The starting design was a 67-residue minibinder that laid two helices against a helical surface of thymidylate kinase from a Calditrichota bacterium. All structures and binding outcomes described here were computed, and none was measured.

Target sequence: MCSGHWEKGTVMTGKFITFEGIDGSGKSTQVALLKERLDALGRTVAIVREPGGTVLSEQIRGLLLDHHSRNLSKRAEALLFSTARAQLVHEVIIPALERGEIVLCDRYADSTVAYQGYGRELPLNEIITIQEFATNNIQPDIKVLLDLNVDVAATRLLGSYADRMESAGRAFQERIRQGYLKMAQAAPSEWLVVNGDQPAEKIAGEIASHVVKEIIKDS

Starting binder sequence: RRPLTPEEKIRLDDLKLIAQQIARAYLDAAERRRRAGDEAAAERIERWAEEEPEQFLRDFEEALRRQ

Folding the sequences together gives this model.
């Protein structure tokens, strides 16, 4: 009856948690550390990553990451991410949520708004509308932003290459970071913004405390 | 540093109760892992039970008092 209170209160759907941030911000590490805590608490947890997670979405990932795709337009890039996302939502995310599982998603719709909207400077209203369509309006219960200074993130990815970051590449990454911060400011009740320049276990504790609090409150 | 408003005190008390529930959930999980013979996992979970609810409350109190 009272095994985590989920059976008494779990006529409700699962929980959907997304992780966002620029490359090098530590998203995959934090996804794994949160899964560890939720597993320990007896929760069923599915991790998904984007682009990918279905046969079609992995094929699309190949197109996006292939070195022969250097002629890919900004608009085509955004649509391919959105197509991979639409299939992942339909085939994996919705069914997992209907089973009452916790879904941890490494990047989601906000990544396309941040990277293709703010970063590539595509029209934000159109990008947002495409995401609403592609996701069938499935929204995360919690959006985690790992906020990290662009130079620190570059150092984590490149090591000594941080000193050689071109101003154009830096400007692109800064637009993305500022885009995320603007989204979080516009909807502060939807976002958990965490300082990504801390030891990984301290960040994990902040995220876990917020997530577990929200799960307990819903019971 | 200013005194908390009545509304802030009520919210803090609610969060303390939630923090206790979080700690209890972790301690129950640690006991299950210890009974299963996984002492390392039990110790790791017990550290989460000690540290994470307390840090959560400290962060909340700091945020309130900066206003």
């Amino acid at each position: 009856m009272c095994s985590g209170h989920w059976e008494k209160g779990t006529v409700m759907t699962g929980k959907f948690i997304t992780f966002e941030g620029i490359d090098g911000s530590g998203k995959s590490t934090q996804v794994a550390l949160l899964k560890e805590r939720l597993d320990a608490l007896g929760r069923t947890v599915a991790i998904v990553r984007e682009p990918g997670g279905t046969v079609l979405s992995e094929q699309i990932r190949g197109l996006l990451l292939d070195h022969h795709s250097r002629n890919l337009s900004k608009r085509a890039e955004a649509l391919l991410f959105s197509t991979a996302r639409a299939q992942l939502v339909h085939e994996v995310i919705i069914p997992a949520l209907e089973r009452g599982e916790i879904v941890l998603c490494d990047r989601y719709a906000d990544s396309t708004v941040a990277y293709q909207g703010y970063g590539r400077e595509l029209p934000l209203n159109e990008i947002i509308t495409i995401q609403e369509f592609a996701t069938n309006n499935i929204q995360p219960d919690i959006k985690v932003l790992l906020d990290l200074n662009v130079d620190v993130a570059a150092t984590r990815l490149l090591g000594s290459y941080a000193d050689r970051m071109e101003s154009a590449g830096r400007a692109f990454q800064e637009r993305i970071r500022q885009g995320y911060l603007k989204m979080a400011q516009a909807a502060p009740s939807e976002w958990l913004v965490v300082n990504g320049d801390q030891p990984a276990e301290k960040i994990a504790g902040e995220i876990a405390s917020h997530v577990v609090k929200e799960i307990i409150k819903d019971s | 540093r200013r005194p908390l408003t009545p509304e802030e005190k009520i919210r803090l008390d609610d969060l303390k109760l939630i923090a206790q529930q979080i700690a209890r959930a972790y301690l129950d999980a640690a006991e299950r892992r210890r009974r299963a013979g996984d002492e390392a996992a039990a110790e790791r979970i017990e550290r989460w039970a000690e540290e994470e609810p307390e840090q959560f409350l400290r962060d909340f109190e700091e945020a309130l008092r900066r206003q």

On binder helix 1, I18 rested against target K213 and K217, Q21 against target I216, I22 against target V212, K213 and I216, and Y26 against target L41. On helix 2, R44 formed a salt bridge with target E36, I45 covered target A40, and W48 lay across target E36 and R37 while hydrogen bonding to E201. Further along, binder E52 paired with target R37, F56 met target S209 and K213, and D59 lay near the like charge of target E206. Each round mutated the binder and compared the variant with the parent, the best design up to that point.

In round 1, variant I45K behaved in the prediction as a severely compromised binder. I45, on helix 2, had covered the methyl group of target A40, and with lysine there the complex could not be placed reliably. An alanine offers a charged side chain nothing to pair with, so the mutation probably traded a useful nonpolar contact for a poorly accommodated charge. The starting design remained the parent.

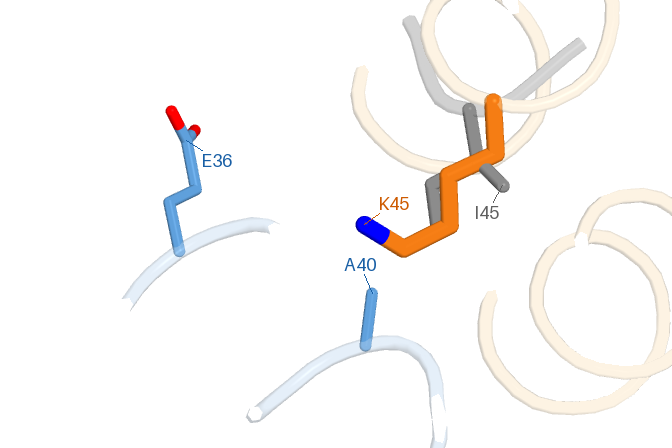
I45K overlaid on the parent's pose near target E36 and A40, with the old side chain in gray, the new one in orange and target residues in blue. Here and below, any dashes link polar atoms that lie close in one sampled model; the text goes by what most predictions agree on, which may be fewer bonds.

Round 2 tested E52A, whose affinity in silico was on par with the parent's. Besides bridging to target R37, this helix 2 glutamate had lain against G205, made a backbone hydrogen bond with S209 and sat near the like-charged E201. Alanine held no consistent contact, but binder E51 took over the bridge to R37 and binder Q55 reached target E206. These gains, with relief of the repulsion, may have offset the losses, which extended to contacts of binder Q21 and I22. The mutation was not kept.

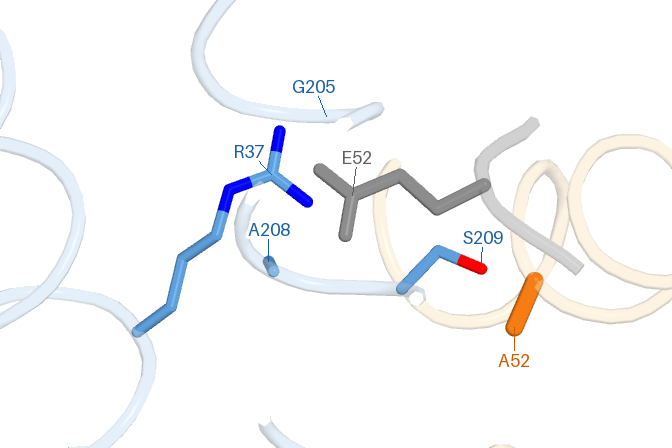
E52A with target R37, G205, A208 and S209.

With R44H in place in round 3, the binder was predicted to hold the target more loosely. The helix 2 salt bridge to target E36 disappeared, and binder I18 lost touch with target K217. Histidine is shorter than arginine and mostly uncharged at neutral pH, which would make it a poor partner for the glutamate. The parent was unchanged.

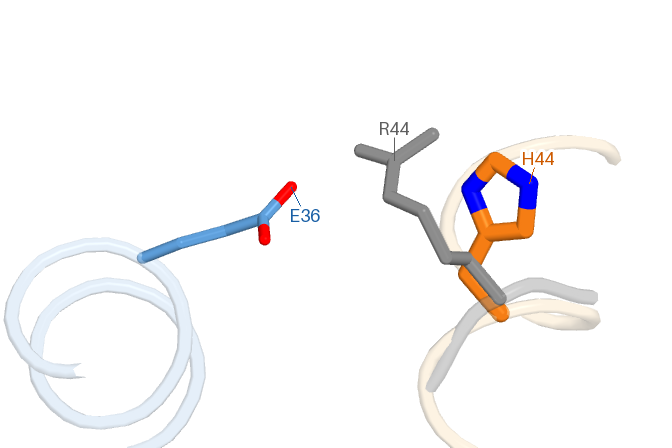
R44H with target E36.

For I22L, in round 4, the computed verdict was an impaired binder. Isoleucine at this helix 1 position had touched target V212, K213 and I216, whereas leucine kept only V212. The contact of binder I18 with target K217 and the hydrogen bond of W48 to target E201 also went. Since the two side chains are isomers, shape appeared to matter here beyond hydrophobicity. Isoleucine was retained.

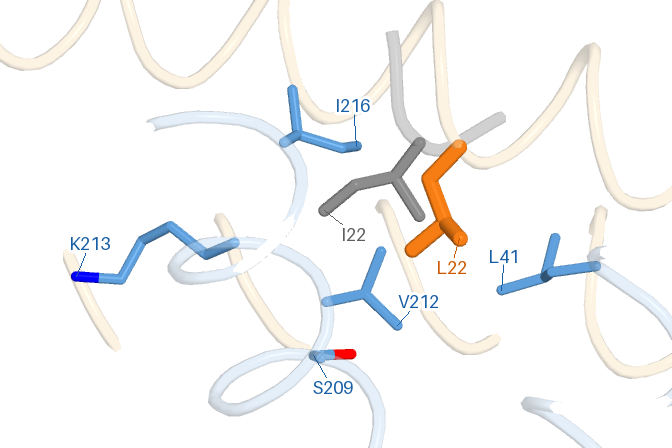
I22L with target L41, S209, V212, K213 and I216.

The predicted consequence of D59L for complex formation, in round 5, was a loss. Leucine removed the like-charge pairing between helix 2 and target E206, but it only grazed that residue, while binder I18 lost target K217 and I22 lost K213. A nonpolar side chain beside a carboxylate may have offered little in return, although the local contacts did not explain the changes on helix 1. Aspartate stayed.

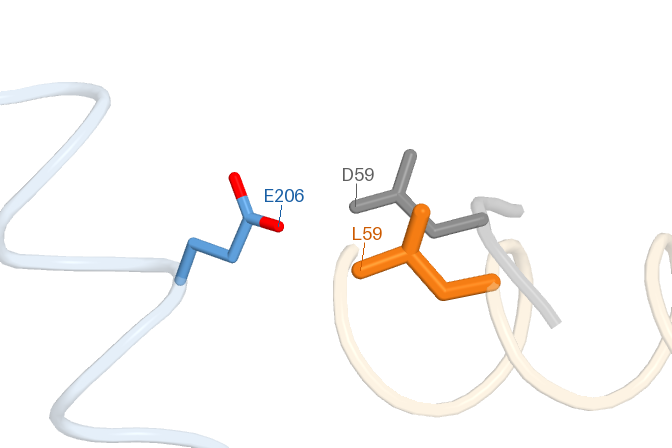
D59L with target E206.

In round 6, variant R44Y was modelled as a much poorer binder. The salt bridge to target E36 gave way to a complex with no dependable arrangement. Like histidine, tyrosine put a rigid ring in place of a flexible, positively charged chain, suggesting that this part of helix 2 needed both charge and reach. The variant was discarded.

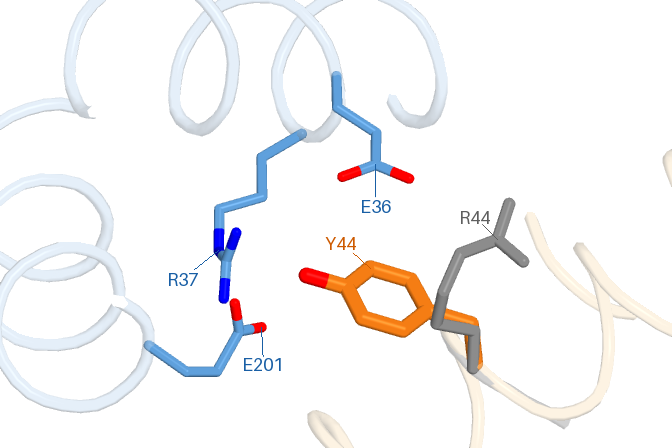
R44Y overlaid on the parent's pose, with target E36, R37 and E201.

Round 7 introduced Y26N, and the computed affinity fell far below the parent's. The tyrosine ring on helix 1 had rested on target L41, and without it no well-defined binding mode emerged. Asparagine is small and polar, so it probably could not supply the broad nonpolar face that suits a leucine. Tyrosine was kept.

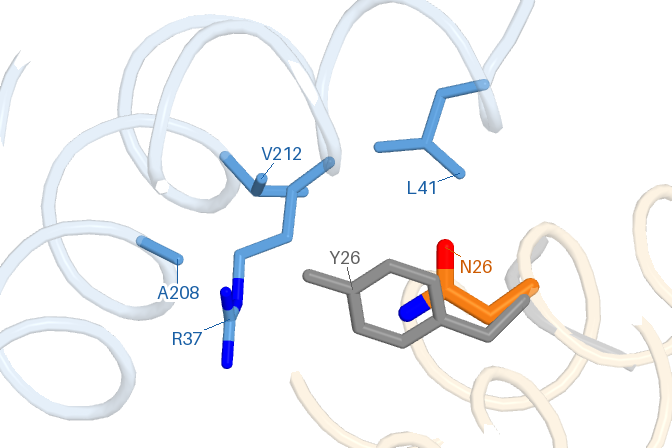
Y26N overlaid on the parent's pose, with target R37, L41, A208 and V212.

Carrying A29K, in round 8, the binder was expected to bind far more weakly. This helix 1 alanine had only brushed target A40, yet the lysine variant could not be positioned with confidence. A light contact evidently did not guarantee spare room, and a long, charged side chain may have crowded the nonpolar patch at target A40 and L41. The parent stood.

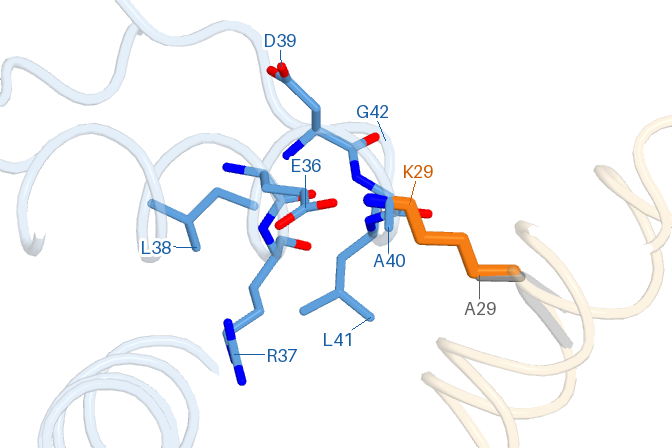
A29K overlaid on the parent's pose, with target residues E36 through G42.

Round 9 assessed Q21W, and the prediction was of impaired binding. Glutamine on helix 1 had packed against target I216, but the larger tryptophan made only glancing contact with it, and binder I18 lost target K217. The rigid ring presumably could not settle where the glutamine had lain, so its extra nonpolar surface went unused. The mutation was dropped.

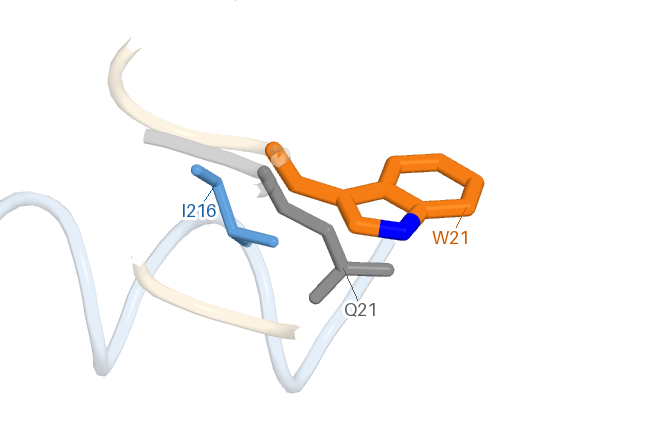
Q21W with target I216.

In round 10, the modelled effect of R44K on complex formation was a gain. Lysine preserved the salt bridge from helix 2 to target E36. Binder F56 gained a contact with target H210, while W48 lost its hydrogen bond to target E201. Together with the histidine and tyrosine results, this pointed to a need for a flexible cation at position 44, though the contacts did not settle why lysine surpassed arginine. The R44K variant became the parent.

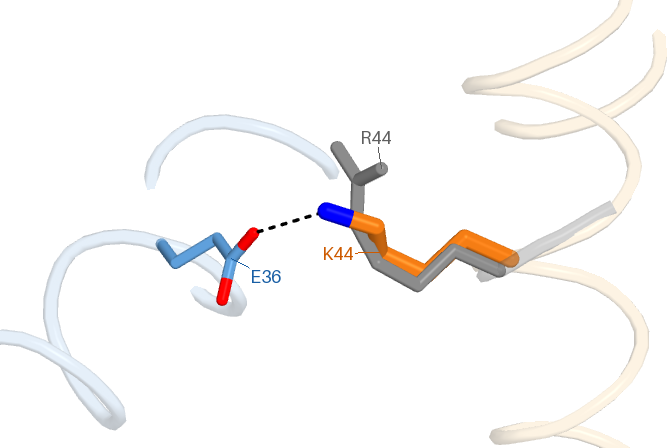
R44K with target E36.

Variant I18V, in round 11, behaved computationally as an improved binder. In the new parent this helix 1 residue packed only on target K213, and valine maintained that contact with one carbon fewer. The hydrogen bond from binder W48 to target E201 returned. The smaller side chain may have let the helices seat more comfortably. I18V was carried forward alongside R44K.

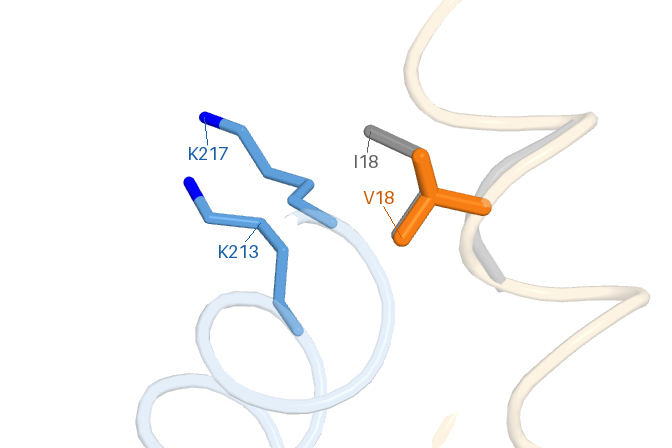
I18V with target K213 and K217.

Round 12 examined E52D, whose affinity in silico declined sharply. Aspartate kept the helix 2 contacts with target R37, G205 and S209 and no longer lay close to E201. Elsewhere, binder A29 gained target L41 and Q55 gained K202, but I22 lost K213 and I216. Since alanine had been tolerated, shortening alone was not the cause. Holding the salt bridge with a shorter side chain may have shifted the binder at the expense of helix 1. Glutamate was retained.

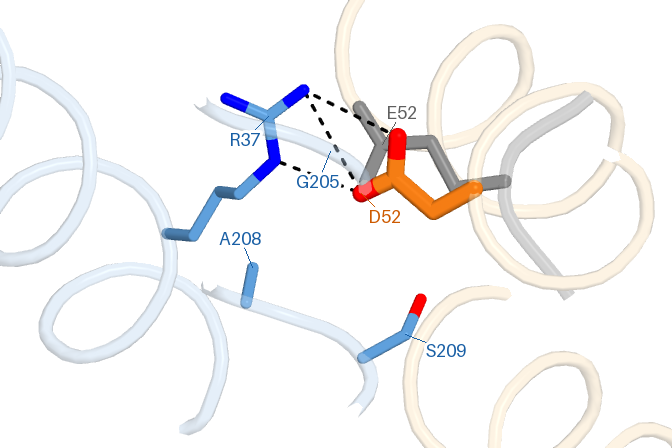
E52D with target R37, G205, A208 and S209.

With A25E, in round 13, predicted binding became much looser. The helix 1 alanine had lightly touched target L41. Glutamate skimmed both L41 and I216 without finding a charged partner, and binder W48 lost its hydrogen bond to target E201. A carboxylate between these nonpolar residues would probably shed water with no compensation. The mutation was rejected.

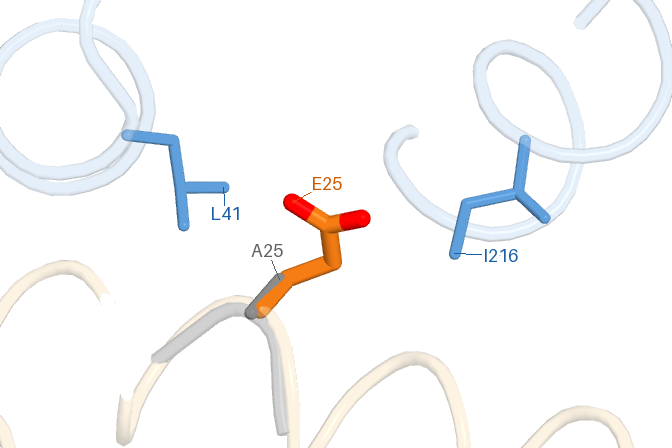
A25E with target L41 and I216.

The computed verdict on Q21K, in round 14, was a weaker binder. Lysine on helix 1 still packed on target I216, and binder E52 added packing against target R37, so the contacts did not account for the decline. One possibility was that a positive charge was unwelcome near target K213 and K217. Glutamine stayed in the parent.

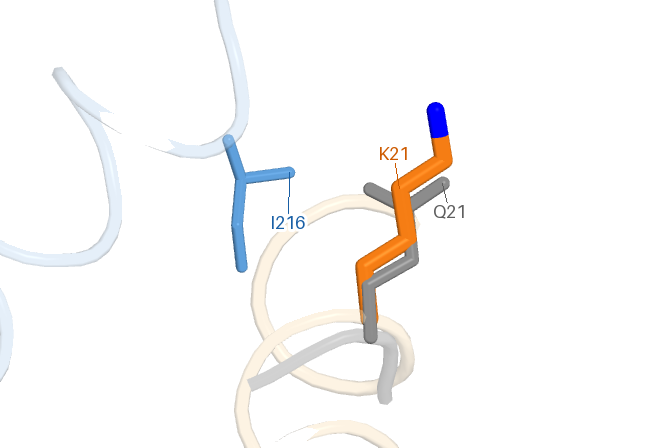
Q21K with target I216.

For L15E, in round 15, the predicted result was a gain in complex formation. Leucine, early in helix 1, had made only marginal contact with target K213, whereas glutamate formed a salt bridge with it. Binder A29 also came to pack on target L41, while F56 lost K213. The benefit plausibly came from replacing an underused nonpolar side chain with a charge complementary to the lysine. L15E joined R44K and I18V in the parent.

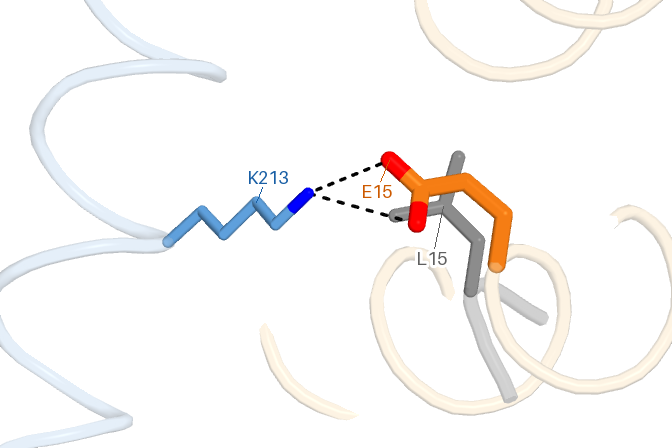
L15E with target K213.

In round 16, variant I22V behaved in the model as a badly compromised binder. By then I22 on helix 1 reached target S209, V212, K213 and I216, and valine kept only V212 and I216. Binder F56 moved from target H210 back to K213. Taken with the leucine result, this suggested that the site required both the length and the branching of isoleucine, which was retained.

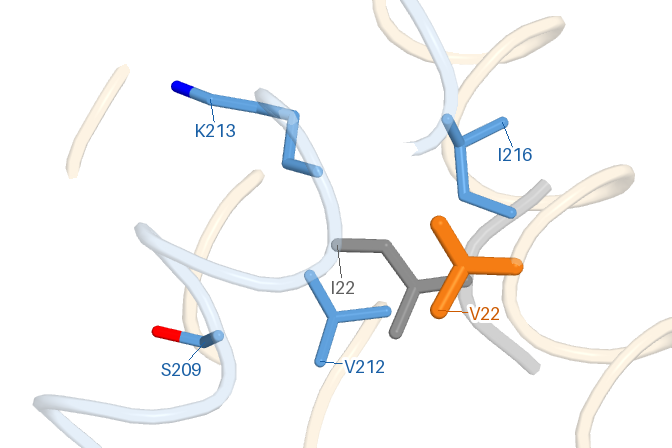
I22V with target S209, V212, K213 and I216.

Round 17 tested E52W, and the calculated affinity dropped far below the parent's. The glutamate had bridged to target R37 and lain against G205, near E201, but tryptophan left no trustworthy model of the complex. Glycine lets a partner helix approach closely, so a large ring at this point on helix 2 probably did not fit. The parent was unchanged.

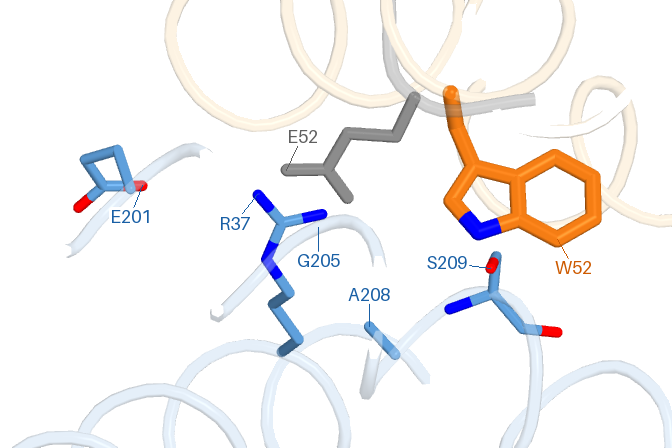
E52W overlaid on the parent's pose, with target R37, E201, G205, A208 and S209.

With E52Y, in round 18, the binder was predicted to bind much more loosely. The contacts with target R37 and G205 were again replaced by an unresolved pose. Because alanine had removed the same charge without a net penalty, aromatic bulk was the likelier cause. This variant was also set aside.

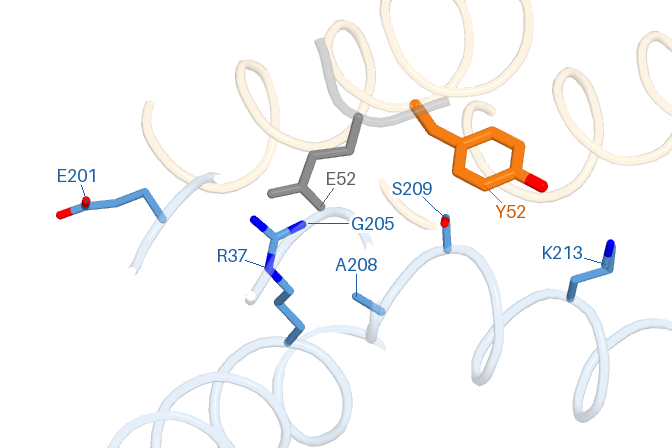
E52Y overlaid on the parent's pose, with target R37, E201, G205, A208, S209 and K213.

The best design overall was L15E+I18V+R44K. It was predicted to bind far better than the starting design, and its interface was modelled with confidence.

Final binder sequence: RRPLTPEEKIRLDDEKLVAQQIARAYLDAAERRRRAGDEAAAEKIERWAEEEPEQFLRDFEEALRRQ

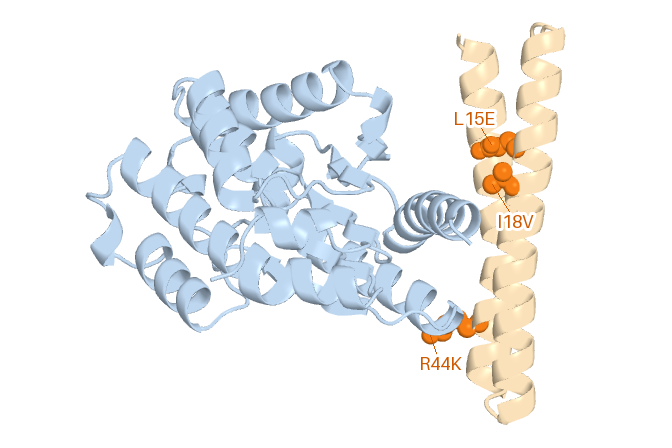
The final complex, with the target in pale blue, the binder in pale orange and the side chains that differ from the start as orange spheres.

Against this target, the predictions favored closely fitted nonpolar contacts flanked by complementary charges. Binder position 22 was best served by isoleucine against target S209, V212, K213 and I216, position 26 by an aromatic ring on target R37 and L41, and position 45 by a nonpolar side chain over target A40. Binder W48 and F56 also lay in the interface but were never varied. The preferred charges were lysine at position 44 for target E36 and glutamate at position 15 for target K213. Valine suited position 18, glutamine position 21, and glutamate or alanine position 52.

The predictions disfavored long charged side chains at binder positions 25, 29 and 45, which faced the target's nonpolar residues, as well as rings at 44 and 52 and added bulk or positive charge at 21. Even conservative mutations at 22 and 52 were costly in the models, and removing the like charge at 59 with leucine lowered predicted binding.